Client: The target is an HPt domain-containing protein: MSDSALIDWEQLEMIFGEDDEDFDEDMAELFQEFVEDGVERFGMLKAASFDAEKDMLGKESHKLKGSSSNFGFARVASELAKIEDNMASLTYEAFQASLLEAEKAFAASTEEVKNKYSALQN

My starting binder is this nanobody: EVQLLESGGGEVQPGGSLRLSCAASGFISSDDSLHWYRQAPGKQREWVSTIYSPTITNYAESVKGRFTISRDNAKNTLYLQMSSLRAEDTAVYYCARYNSGPDATLVWGQGTLVTVKP

Backbone model:
Amino acid sequence: MSDSALIDWEQLEMIFGEDDEDFDEDMAELFQEFVEDGVERFGMLKAASFDAEKDMLGKESHKLKGSSSNFGFARVASELAKIEDNMASLTYEAFQASLLEAEKAFAASTEEVKNKYSALQN
Amino acid sequence: EVQLLESGGGEVQPGGSLRLSCAASGFISSDDSLHWYRQAPGKQREWVSTIYSPTITNYAESVKGRFTISRDNAKNTLYLQMSSLRAEDTAVYYCARYNSGPDATLVWGQGTLVTVKP
């Protein structure tokens, strides 16, 4: 089911507007901060010891899921939910697969939003 | 069926630079993520860097600002530009590819040794 919608456009457009004519410059800073924070959190998740740091992995996955849901990054949120919901029973291989799918979706979602709003392209 | 071959390792002095290459044989999709990992003698393999697109990359904290990951899709090759090298960067460096298709897998190269002489 990770093949479901990448972005919930209705939710994202509530934040940024329907198109460039509605776009708010203050939201460009918010989006960039969200992206930078997301990249950092994915790095923390990838660098962590799976066996020794499961509490941290669950908490960081929860935080990133929440912020991603808020921006309509629906596939990211779905993949992170698999990690959060199954942390106790998840194998390393299943964790790694969901993490890499989430990060790929995050990158793809970021590029799609930047393509939609010219102000985000610098 | 995809095979990865790293090259560019060698000996370098502290503060020096090296560029690692990872040539892929077989198909690499633009949707695949490409990664560098490293393993120092007696230590566990650790993540170094990941590239998803020319503009979306990520780095381990220990290498941020010193290493740059890139890919050349025309040459089917992944790169790691390493600068300001330190003794703790001594390791075997591995490239890896994550294929997100129906049979999602992480495929590894055989490694290239980087030695930073004290």

Where does it sit?

Consultant: On a helical face, with each chain numbered sequentially rather than by an antibody scheme. The binder's CDR2 meets target V39, E103, A107, T110 and E111, its CDR3 reaches target L100, E101 and K104, and its framework W47 rests on target G43 and K46. All structures and binding changes here are predictions, not laboratory measurements.

Client: What does D31S/N58L do?

Consultant: Computed binding goes down, and the mutant has no reliable pose. Binder D31 only grazes target K104, but binder N58 hydrogen-bonds to the backbone of target V39, which a leucine side chain cannot do. That may be the cost, though either substitution could contribute.

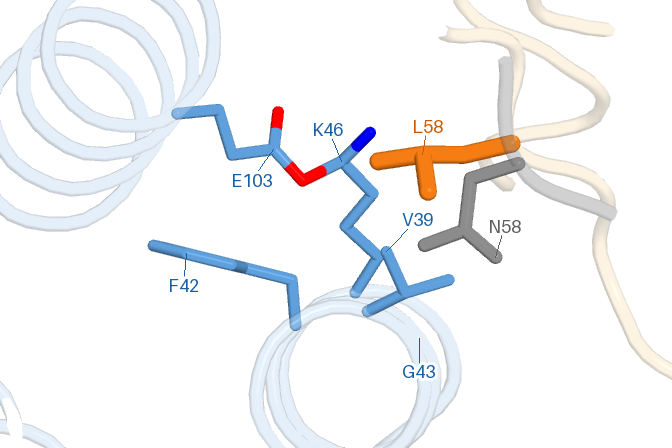
N58L near target V39, G43 and K46, with the old side chain gray, the new one orange and target residues blue. The close-ups each come from a single predicted structure, whose polar contacts are dashed; the description keeps to bonds found in a majority of the models.

Client: And H35Q, in CDR1?

Consultant: Computed binding goes up sharply, making this the parent for subsequent mutants. Histidine merely brushes target L100, whereas glutamine hydrogen-bonds to target K46. Its flexible amide plausibly suits the lysine's charged tip.

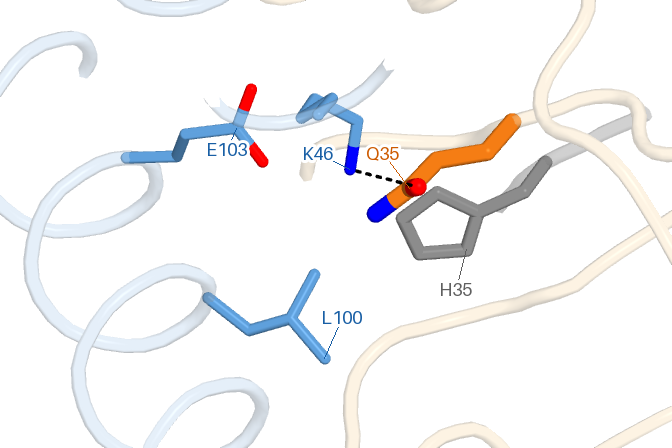
H35Q with target K46, L100 and E103.

Client: What about Y98R, in CDR3?

Consultant: It sends computed binding far down, leaving no dependable pose. The parent's tyrosine lies against target L100, E101 and K104, hydrogen-bonding to E101 and the A97 backbone. Arginine could pair with glutamate, but apparently cannot replace the ring's fit.

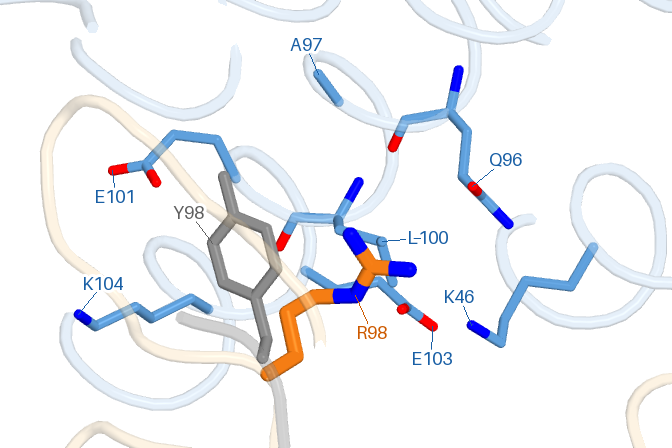
Y98R laid onto the parent's pose, near target A97, L100, E101 and K104.

Client: And nearby S100K?

Consultant: Computed binding goes down. Serine's hydrogen bond to target K104 gives way to salt bridges with target D3 and E101. Exposed charge pairs often repay little of the cost of shedding water, which may apply here.

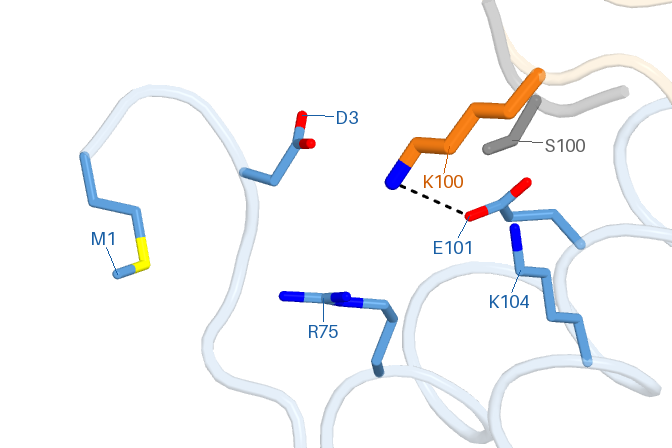
S100K with target D3, E101 and K104.

Client: How does Q35H/G101N fare?

Consultant: Computed binding is about level, so the parent stays. Binder H35 loses the bond to target K46, binder N101 finds no steady partner, and binder I56 gains contact with target A107. Given glutamine's earlier benefit, something may compensate, but the contacts don't establish what.

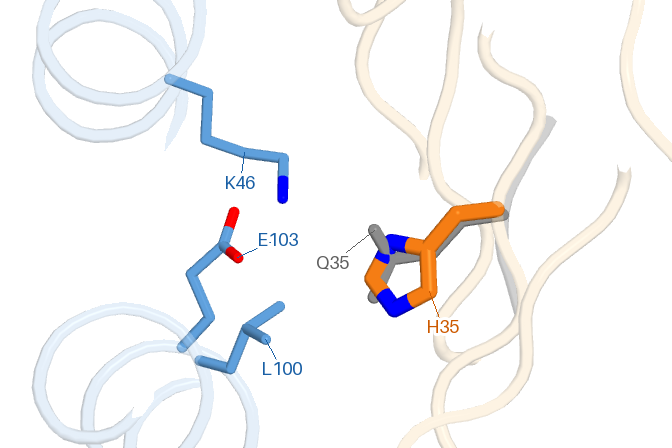
Q35H with target K46, L100 and E103.

Client: What happens with I56F, in CDR2?

Consultant: Computed binding goes up, and the substitution is kept. Isoleucine touches target T110, while phenylalanine settles against target V39, F106 and A107, probably covering this hydrophobic patch better. Meanwhile, target K104 trades its bond with binder S100 for one with the binder's G101 backbone.

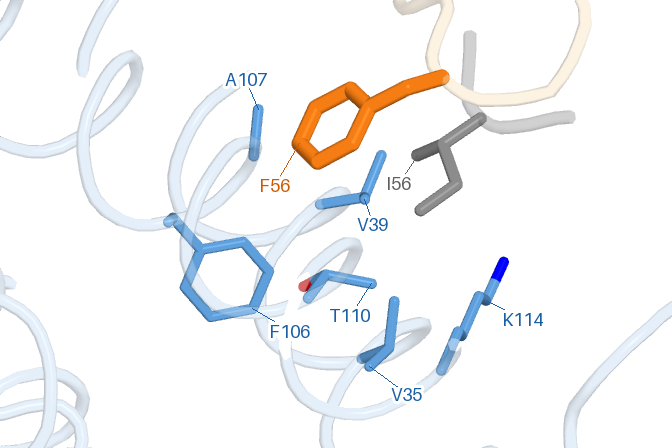
I56F with target V39, F106, A107 and T110.

Client: And N99Y, in CDR3?

Consultant: Down goes computed binding. Binder N99 bonds through its backbone to target K104, whereas the tyrosine makes no lasting contact. Binder Y52, Y98 and G101 also lose interactions with that lysine, suggesting the loop shifts.

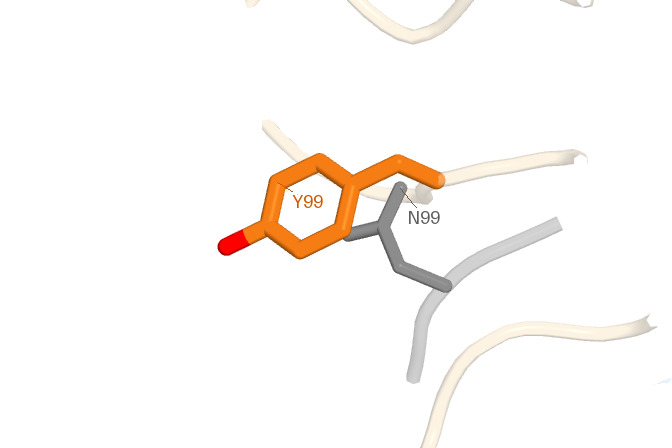
N99Y, with no target residue close enough to draw.

Client: What does S100K do on this parent?

Consultant: Computed binding goes down steeply. The serine hardly touches the target, and lysine adds a salt bridge to target E101. However, binder Y52, Y98 and G101 again lose interactions with target K104, which may outweigh it.

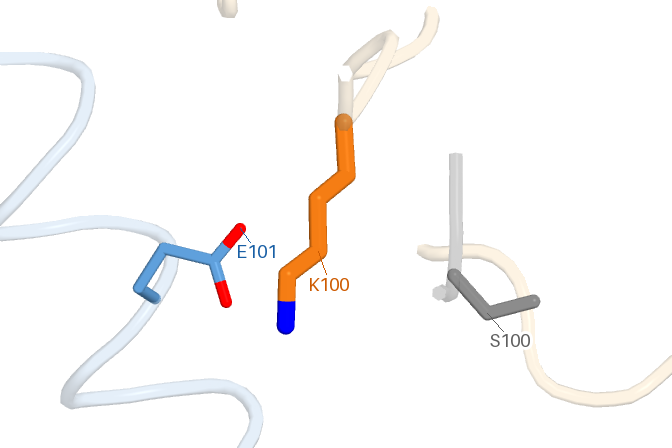
S100K near target E101, with the parent laid onto the new pose.

Client: How about Y52I/T55S, both in CDR2?

Consultant: Computed binding goes up greatly, giving a new parent. Binder I52 keeps tyrosine's packing against target E103 and A107 but releases K104. Binder S55 hydrogen-bonds to target E111, where threonine only skimmed target K114. Binder Y37 gains a bond to target K46, and binder F56 extends to target F42 and E103. Smaller side chains may allow closer seating, but neither earns the credit alone.

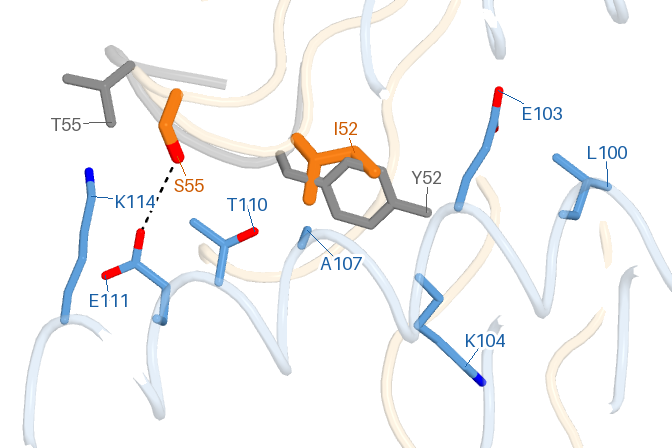
Y52I/T55S with target E103, K104, A107, E111 and K114.

Client: And T57W/L106Y?

Consultant: That pair takes computed binding down. Binder position 57, in CDR2, still only grazes target V39, while Y106 in CDR3 keeps target L100 and adds Q96. Binder Q35 and Y37 lose their bonds to target K46, perhaps costing more than a new salt bridge from binder D32 to target K104 returns.

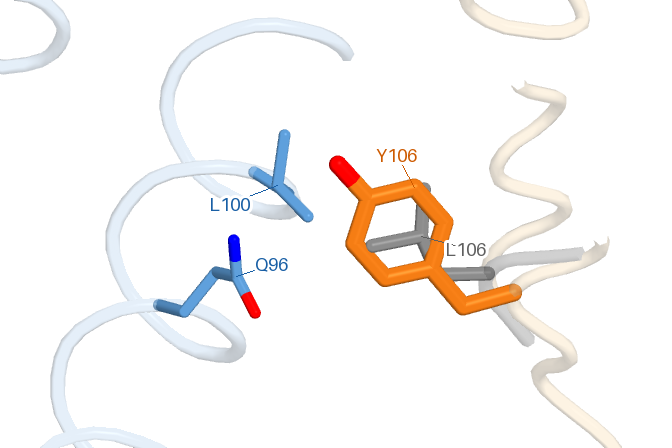
L106Y with target Q96 and L100.

Client: What comes of F56N?

Consultant: Computed binding goes far down. The ring spans target V39, F42, E103, F106 and A107, but small, polar asparagine scarcely reaches V39 and A107. The binder's Q35, Y37 and S55 also lose their hydrogen bonds, so the ring probably anchors the wider interface.

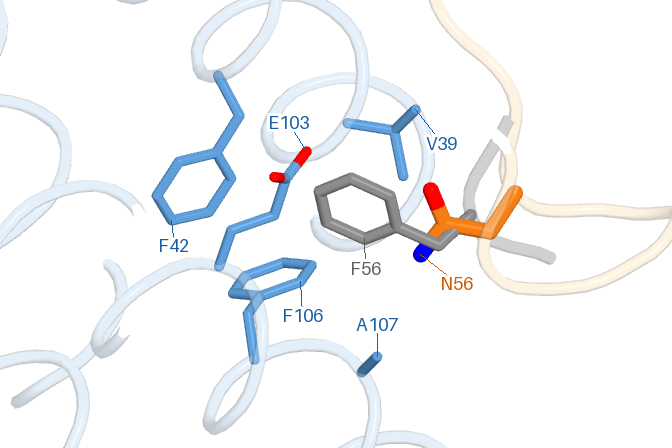
F56N with target V39, F42, E103, F106 and A107.

Client: And T50Y, in CDR2?

Consultant: Computed binding goes down heavily, with no trustworthy pose. Threonine only just touches target K46, yet light contact need not mean spare room. Tyrosine may crowd that lysine and its partners.

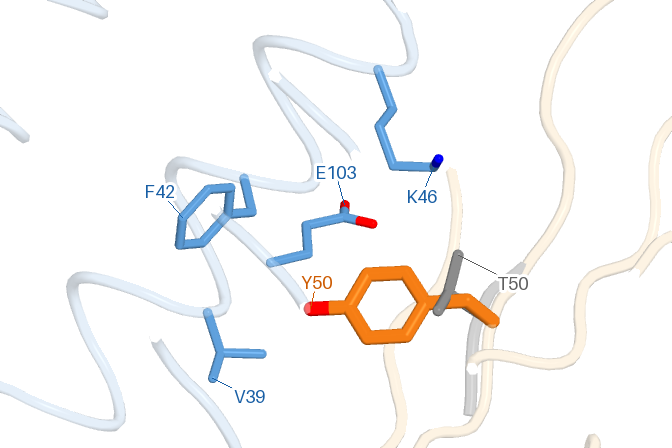
T50Y laid onto the parent's pose, near target F42, K46 and E103.

Client: What about S55F?

Consultant: Computed binding is essentially unchanged, and serine stays. Phenylalanine exchanges the hydrogen bond to target E111 for packing along target A107, T110, E111 and K114, apparently an even trade.

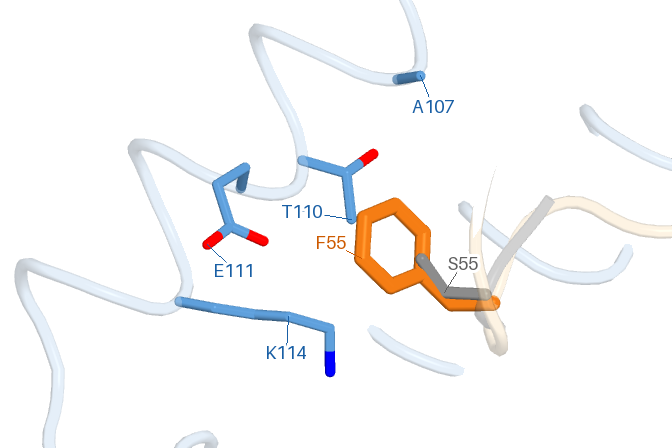
S55F with target A107, T110, E111 and K114.

Client: And Y98R on the current parent?

Consultant: Again computed binding goes down sharply, without a credible pose. Tyrosine still packs against target L100, E101 and K104 and bonds to E101. The same result in two backgrounds suggests that its ring and hydroxyl suit this spot.

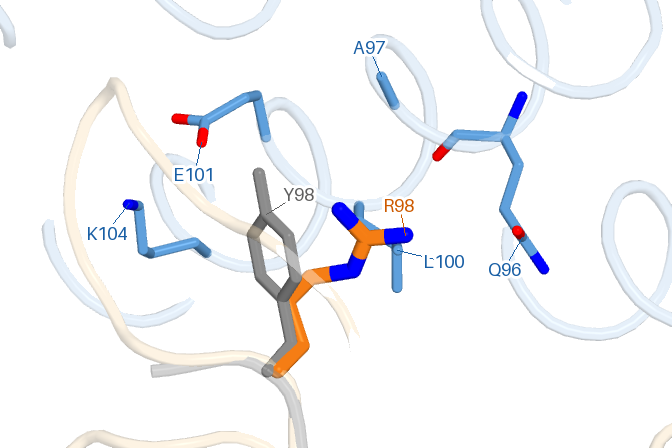
Y98R laid onto the parent's pose, beside target L100, E101 and K104.

Client: How does I52Y/G101D turn out?

Consultant: Computed binding goes down. Binder Y52 leaves target E103 for K104 and A108, keeping A107, while binder F56 loses target F42 and E103. In CDR3, D101 lacks glycine's backbone bond to target K104. Either added bulk or reduced loop flexibility could be responsible.

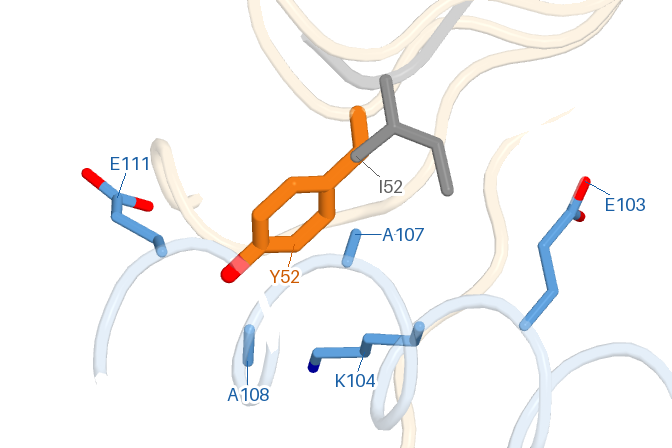
I52Y with target E103, K104, A107 and A108.

Client: And Q35Y/T50E?

Consultant: With those, computed binding goes down. Binder Y35 packs against target K46 and L100 but gives up glutamine's hydrogen bond. Binder E50 forms a salt bridge with target K46, yet sits near the like charge of target E103. The lost bond, the repulsion or both may explain it.

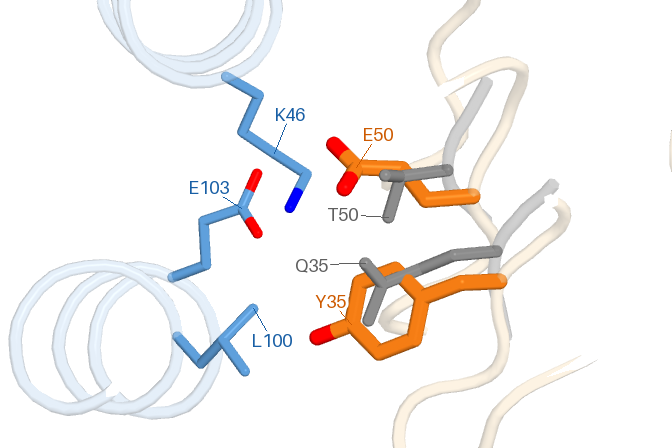
Q35Y/T50E with target K46, L100 and E103.

Client: What does S53K do, in CDR2?

Consultant: It drives computed binding far down, and no pose is convincing. Serine only brushes target E111, so lost contacts explain little. A long lysine may simply not fit, despite the opposite charge nearby.

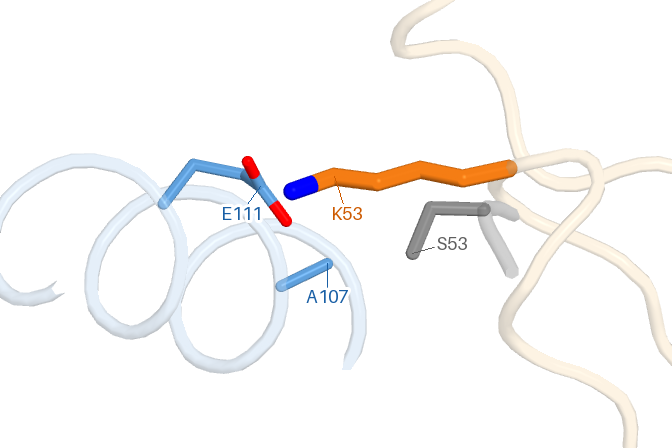
S53K laid onto the parent's pose, near target A107 and E111.

Client: And N58F/L106H?

Consultant: Computed binding goes down a long way, and the nanobody docks differently. Binder F58 lies against target S67 and F71 rather than V39, and binder H106 bonds to target Q11 rather than covering L100. Removing contacts in both CDR2 and CDR3 may undo the original pose.

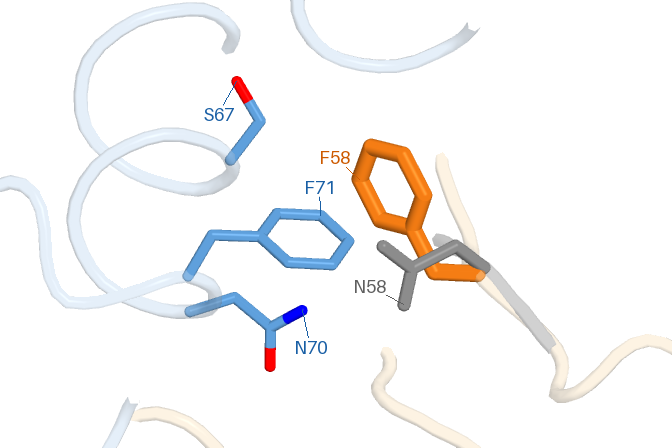
N58F near target S67, N70 and F71, with the parent laid onto the new pose.

Client: Which design comes out best overall?

Consultant: The one carrying H35Q/Y52I/T55S/I56F, with computed binding far above the start and a confidently predicted interface: EVQLLESGGGEVQPGGSLRLSCAASGFISSDDSLQWYRQAPGKQREWVSTIISPSFTNYAESVKGRFTISRDNAKNTLYLQMSSLRAEDTAVYYCARYNSGPDATLVWGQGTLVTVKP

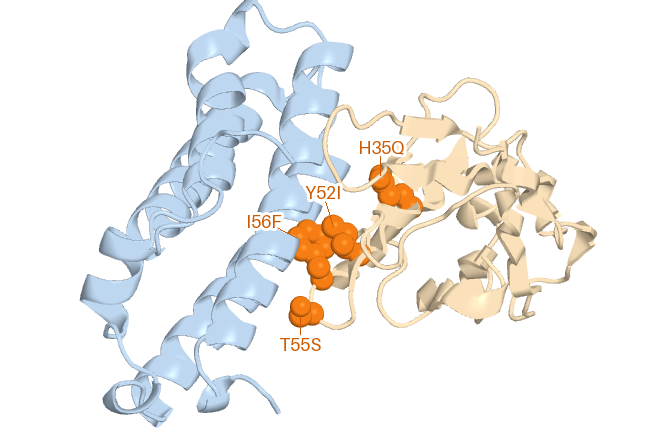
The whole final complex, target pale blue and binder pale orange, with side chains that differ from the start as orange spheres.

Client: So what does this target want from a binder?

Consultant: The predictions favor two aromatic anchors: binder F56 on the hydrophobic patch around target V39, F42 and F106, and binder Y98 across target L100, E101 and K104. They favor neutral hydrogen-bonding partners too: binder Q35 and Y37 for target K46, binder N58 for the backbone of target V39, and the CDR3 backbone for target K104. The binder's W47 and L106 add packing, and its K64 pairs with target E40, though none of these is tested alone.

Within the binder, compact I52 alongside S55 is favored, although position 55 also accepts phenylalanine. The predictions argue for keeping positions 50 and 53 small, and against a small polar residue at 56, a bulky ring at 99, or long positive side chains at 53, 98 and 100, even with target glutamates close by.